The target was the energy transducer TonB from Geothrix.

Target sequence: MFNSPVQTPPALSTRIGAKALILVTIISSVNCAPQANKPLIEEPSKMTATINRPSILSFTPIPDIHRKEGAPKITGYAVIKLIVDSDGNPTELKPISGNPELQPYAMEWIKKVKFHPAKIITSTHPEGIMLGAYVHMKITWGKESNNFDIL

Starting minibinder: MKKKLKFGKFLGEFDKEDKTLTIYDENGKAILKFKEDEKNPNQIKAEAGSFEAFTEEELEDIYNIYQELL

Computed backbone of the complex, before any changes:
Amino acid sequence: MFNSPVQTPPALSTRIGAKALILVTIISSVNCAPQANKPLIEEPSKMTATINRPSILSFTPIPDIHRKEGAPKITGYAVIKLIVDSDGNPTELKPISGNPELQPYAMEWIKKVKFHPAKIITSTHPEGIMLGAYVHMKITWGKESNNFDIL
Amino acid sequence: MKKKLKFGKFLGEFDKEDKTLTIYDENGKAILKFKEDEKNPNQIKAEAGSFEAFTEEELEDIYNIYQELL
């Protein structure tokens, strides 16, 4: 949750989740530079901020997957895009690439992960402001072990 | 190369070569220009303007846009 004053509008933690649909950008055209006005000059202490990207708080083992009893485990990977909300919960999971058979299992496993949310620390918010953030995760089923990475 | 994008009432301009993002208000005034600190990549440093000019929702948008453009 953002460290905003007492009242956050309904479902603050879901704002970016819903708003992820709104971050529509129009990339590049030959024109479009807005005309820059005179930039503001601020005191040095207001000119820096610290970014903490989302990180893993806790996770469960990644289970082996077999198509049927007695079959060898499925190997491969899945890349899943998600939003880690400001409370550290994974939401809005979307398969991006990898083995389609593994993608549903990756998403099921990610739902059990808890994260430290993204945080930005500024001079007026030394406690930090928790932010919802996009994350890409790669889950790998190897022959001898399973692992994951935040990309 | 420079990329242009719109989010909310702001217009952004990202310079791929120096990894700097400039945020303009609706009147075209540059209100923030920043990039990662070379010494401390966990820190972002404004070359102009201030992070204090933005709401928490706006900072969330700015963070995610910058991370996507890097």

All structures and binding effects described here were computed, not measured.

## Candidate 1: Glu36 and Tyr63

Arginine in place of Glu36, with alanine in place of Tyr63, was predicted to be strongly deleterious. In the starting template, Glu36 formed a salt bridge with target Arg53, and Tyr63 lay against target Ile51, Ala118, Leu131 and Ala133. The candidate could not be placed reliably. Uncovering that hydrophobic patch was a plausible cause, although neither replacement was tested alone.

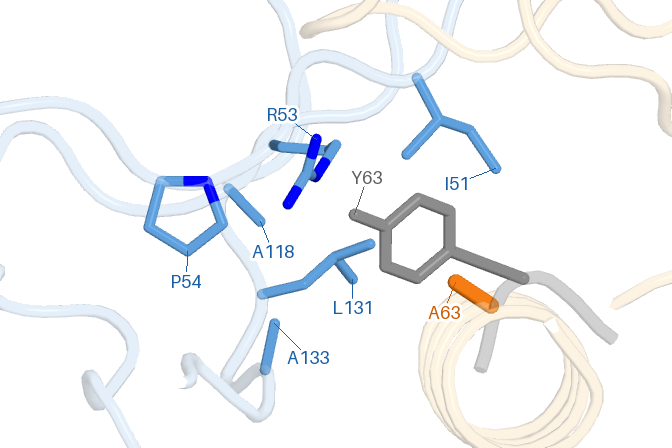
Alanine (orange) in place of Tyr63 (gray), with target Ile51, Ala118, Leu131 and Ala133 (blue). These views use one predicted model apiece and draw its polar contacts as dashes; the text goes by what most predictions agree on, which may be fewer bonds.

## Candidate 2: Phe51

Valine in place of Phe51 ranked worse. The aromatic loop residue had rested on target Thr48 and Ala49, whereas valine met target Ile120 and Thr122. The binder shifted and lost backbone hydrogen bonds to target Ala49 and Ile51, suggesting that the larger ring helped seat it.

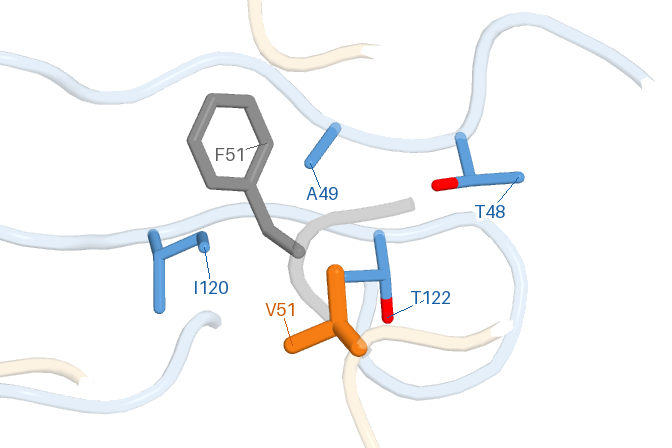
Valine in place of Phe51, with target Thr48, Ala49, Ile120 and Thr122, the old binder superimposed on the new pose.

## Candidate 3: Asn64

Glutamine in place of Asn64 was predicted to destabilize the complex greatly. From the binder's helix, asparagine had hydrogen-bonded to the backbone of target Gly132 and Tyr134. No dependable pose emerged with glutamine, perhaps because its extra methylene carried the amide beyond those partners.

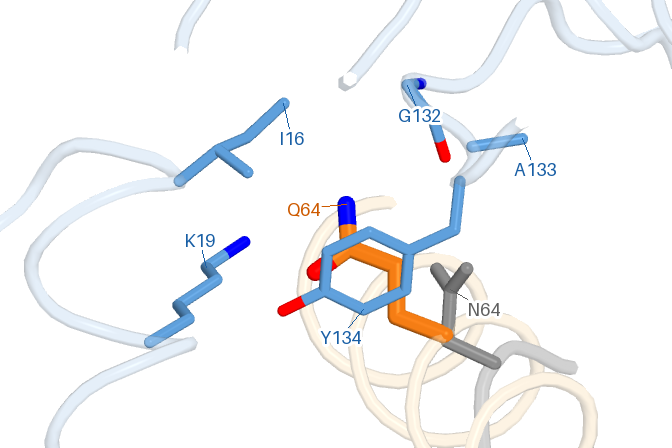
Glutamine in place of Asn64, with target Gly132, Ala133 and Tyr134.

## Candidate 4: Phe7 and Ser50

With valine in place of Phe7 and phenylalanine in place of Ser50, the candidate ranked far worse. Phe7 had only grazed target Leu23, and Ser50 target Glu42 and Lys46. Such light contacts did not explain why the binder's placement became uncertain.

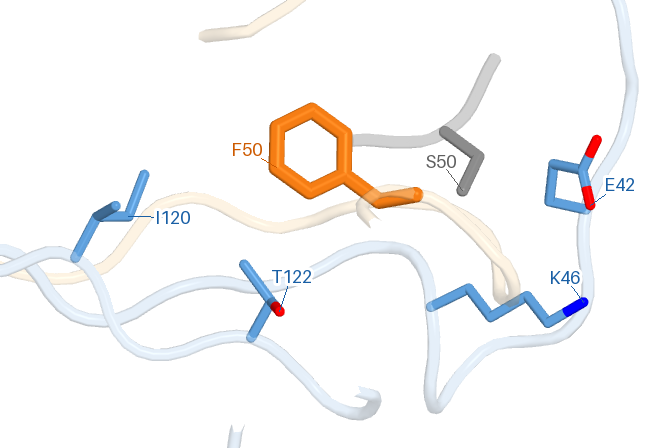
Phenylalanine in place of Ser50, superimposed on the earlier pose, with target Glu42 and Lys46.

## Candidate 5: Glu36 and Gln67

Leucine in place of Glu36 and valine in place of Gln67 were expected to give a weaker binder. Both original residues had made polar contacts with target Arg53. In the shifted complex, leucine merely leaned on that arginine, while valine touched target Tyr134. Nonpolar packing apparently did not compensate.

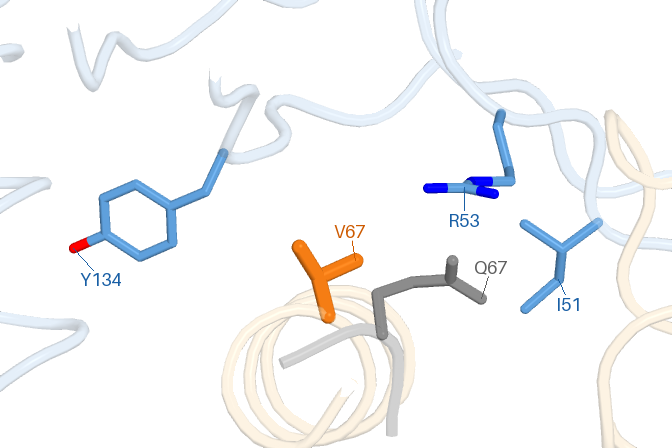
Valine in place of Gln67, with target Ile51, Arg53 and Tyr134.

## Candidate 6: Glu60

The candidate with arginine in place of Glu60 was predicted to bind worse. This helix glutamate had formed a salt bridge with target Arg15 and a hydrogen bond to the backbone of target Gly132. Arginine instead reached target Ile129, Met130 and Leu131 as the binder moved. Giving up the complementary charge probably contributed.

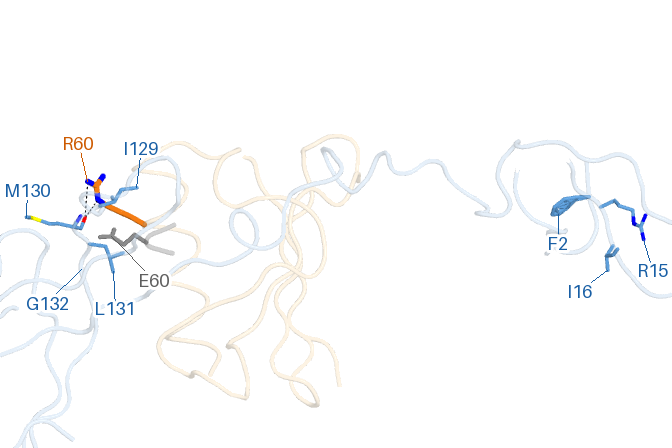
Arginine in place of Glu60, with target Arg15, Ile129, Met130 and Leu131.

## Candidate 7: Ile44

Glutamate in place of Ile44 was predicted to be highly deleterious. The isoleucine, on a binder strand, had paired backbones with target Ala49 and nestled against both it and target Ile51. No credible pose remained, plausibly because burying a charge among nonpolar groups is costly.

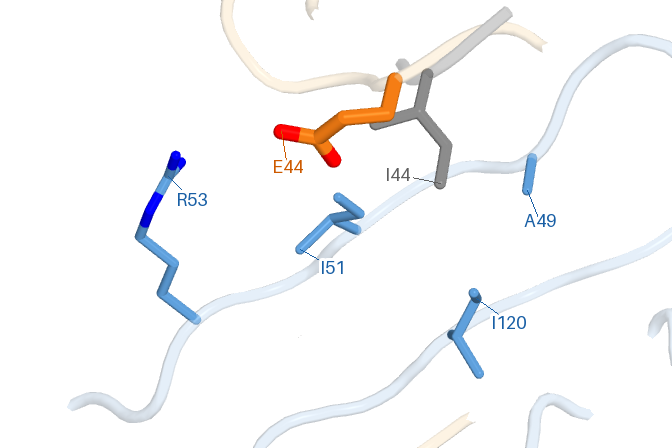
Glutamate in place of Ile44, superimposed on the earlier pose, with target Ala49 and Ile51.

## Candidate 8: Ala48

Glutamate in place of Ala48 was predicted to be neutral. Alanine had brushed target Pro39, Leu40 and Met47, and glutamate found no lasting partner in the shifted pose. This side chain seemed to matter little, and the starting design remained the template.

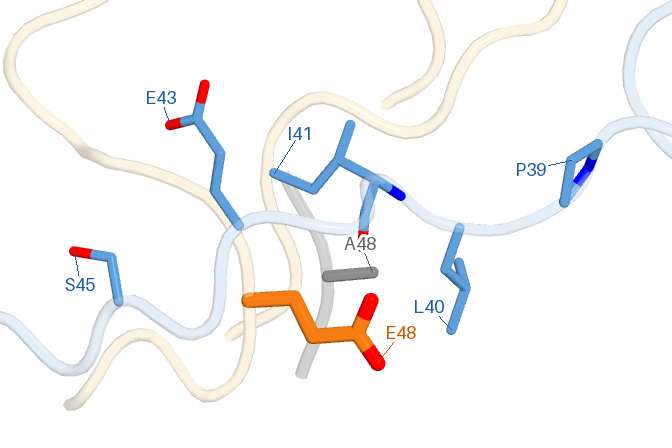
Glutamate in place of Ala48, with target Pro39 and Leu40.

## Candidate 9: Gln43

Valine in place of Gln43 ranked better and entered the template. Glutamine had packed against target Thr50, which valine only skimmed, but the pose adjusted and binder Asn42 gained a hydrogen bond to target Arg53. Valine's preference for strand conformations may have mattered more than direct contact.

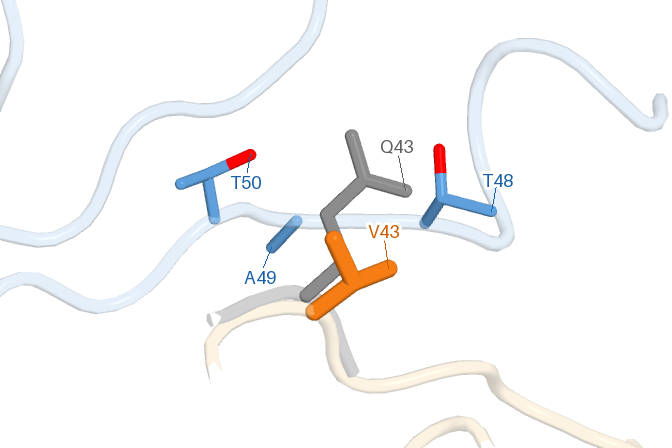
Valine in place of Gln43, with target Thr48, Ala49 and Thr50.

## Candidate 10: Lys45 and Gln67

Together, threonine in place of Lys45 and glutamate in place of Gln67 were predicted to stabilize the complex, and both were kept. Glu67 turned a hydrogen bond with target Arg53 into a salt bridge. Thr45 lightly touched target Ala49, whereas lysine had rested on target Thr48. The binder also shifted, its first strand engaging target Val24 and Thr25. The charge pair plausibly helped, but its share was not isolated.

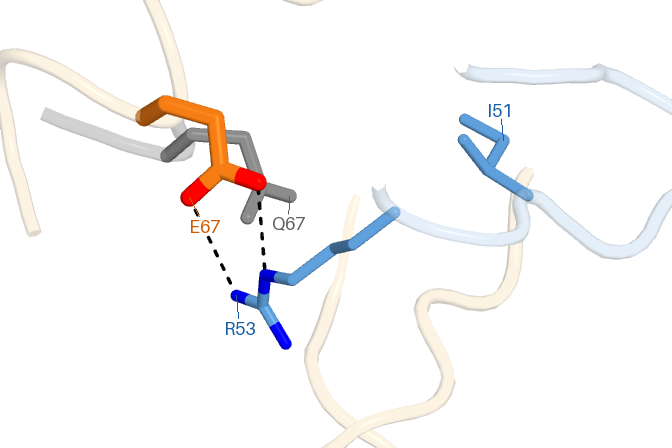
Glutamate in place of Gln67, with target Ile51 and Arg53.

## Candidate 11: Phe7 and Tyr63

Isoleucine in place of both Phe7 and Tyr63 ranked far below the new template. Binder position 7 lost its contact with target Val24. Position 63 kept target Ile51 but lost Ala118 and Leu131, suggesting that hydrophobicity without an aromatic ring's reach was insufficient.

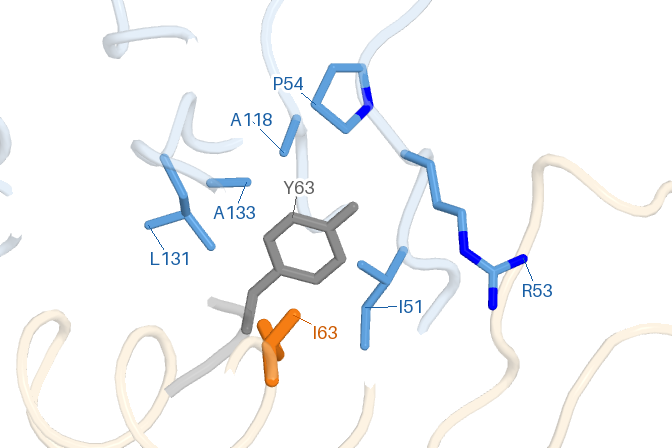
Isoleucine in place of Tyr63, with target Ile51, Ala118 and Leu131.

## Candidate 12: Glu47 and Glu60

Arginine in place of Glu47, with phenylalanine in place of Glu60, was expected to make a much weaker binder. Salt bridges to target Lys46 and Arg15 gave way to packing against target Thr48 and Lys19, respectively. Phenylalanine also could not reproduce Glu60's hydrogen bonds to the target backbone, a likely further cost.

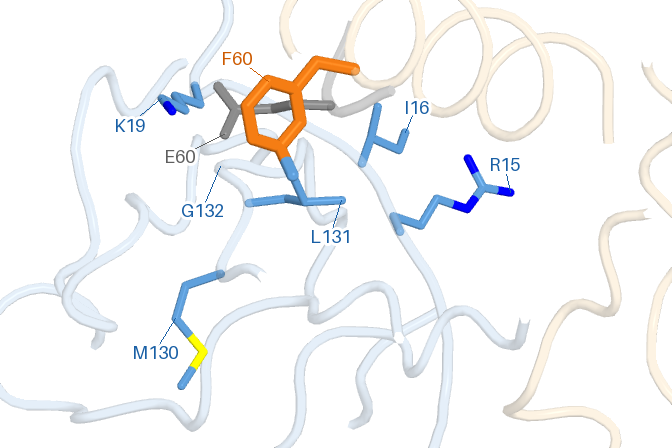
Phenylalanine in place of Glu60, with target Arg15, Ile16, Lys19 and Gly132.

## Candidate 13: Phe7 and Glu60

With tyrosine in place of Phe7 and methionine in place of Glu60, the design was predicted to bind far worse. It adopted a different pose, with position 7 on target Tyr134 rather than Val24. Methionine touched target Gly132 but made none of glutamate's polar contacts, which may have oriented the helix.

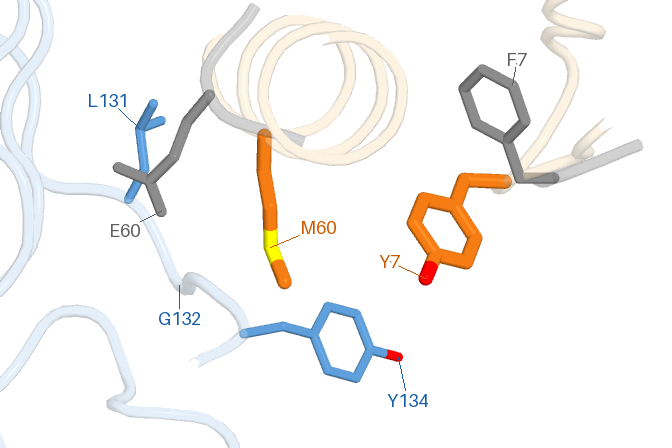
Methionine in place of Glu60 and tyrosine in place of Phe7, with target Leu131, Gly132 and Tyr134, the old binder superimposed on the new pose.

## Candidate 14: Lys4 and Glu47

Glutamate in place of Lys4 and histidine in place of Glu47 ranked about level with the template and were not kept. Position 4 extended its backbone pairing from target Ile27 to Ser28, while position 47 traded its salt bridge with target Lys46 for contact with Thr48. Gains and losses may have cancelled.

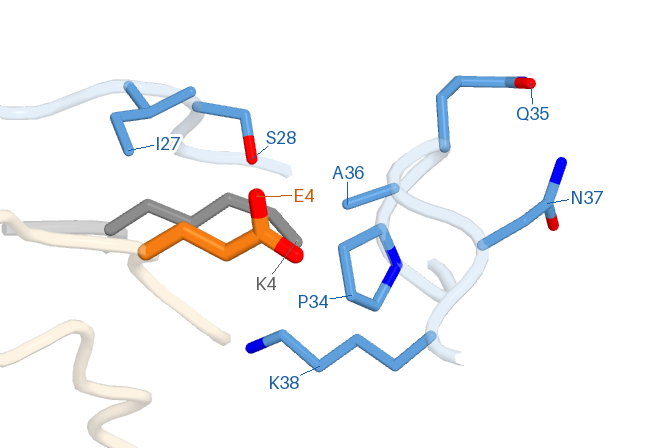
Glutamate in place of Lys4, with target Ile27, Ser28 and Pro34.

## Candidate 15: Ala46 and Asn64

Aspartate in place of Ala46 and lysine in place of Asn64 were predicted to destabilize the complex severely. Position 46 kept its backbone bond to target Ala49. Lysine lay against target Ile83 and Gly132 through Tyr134 without asparagine's hydrogen bonds, and the binder's first strand lost contacts. Those missing bonds, or aspartate's poor fit to strands, could have been responsible.

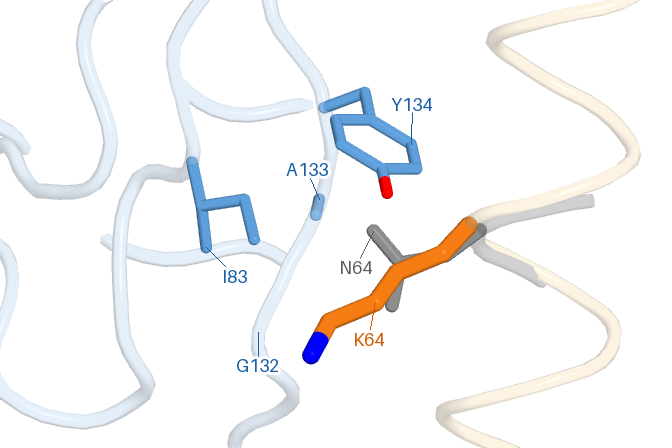
Lysine in place of Asn64, with target Ile83, Gly132 and Tyr134, the old binder superimposed on the new pose.

## Candidate 16: Glu36 and Glu56

Lysine in place of both Glu36 and Glu56 was predicted to be beneficial, and the pair joined the template. Salt bridges to target Arg53 and Arg15 disappeared: Lys36 sat near the like-charged Arg53, and Lys56 retained only the contact with target Ile129. These local changes did not explain the gain. A shift in pose may have helped, as binder Asn42 paired backbones with target Arg53 and binder Glu57 met target Pro9 and Arg15, although first-strand contacts were lost.

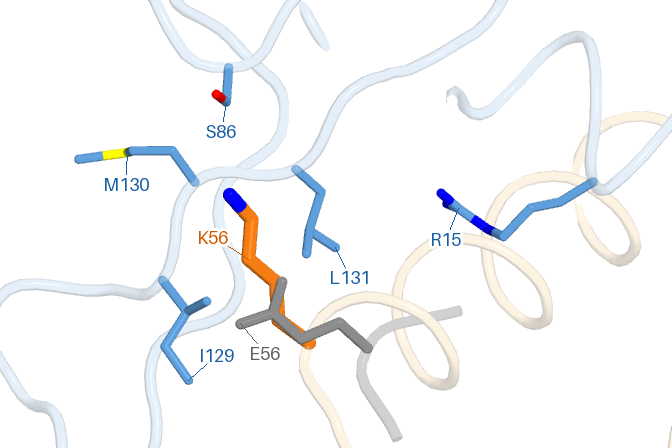
Lysine in place of Glu56, with target Arg15 and Ile129.

## What the predictions favored

The best design combined the replacements of candidates 9, 10 and 16. It ranked far better than the start and had a confidently modelled interface.

Final sequence: MKKKLKFGKFLGEFDKEDKTLTIYDENGKAILKFKKDEKNPNVITAEAGSFEAFTKEELEDIYNIYEELL

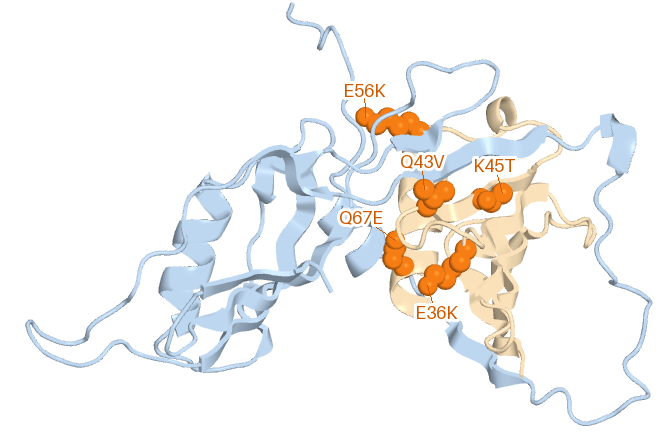
The final complex, with the target pale blue, the binder pale orange and the replaced side chains as orange spheres.

The predictions favored a binder strand paired with the target backbone from Met47 to Arg53, carrying valine at 43 and hydrophobic isoleucine at 44, followed by an aromatic loop residue at 51. On the helix, they favored glutamate at 60 facing target Arg15, tyrosine at 63 over target Ile51 and Ala118, and asparagine's short amide at 64 for the backbone of target Gly132 and Tyr134. Binder Glu67, facing target Arg53, was supported only jointly with Thr45, as Lys36 was with Lys56.

They disfavored charge at binder position 44, a smaller side chain at 51, charge reversal at 60 and lengthening at 64. Paired replacements also argued against losing the ring at 63 or making 60 nonpolar.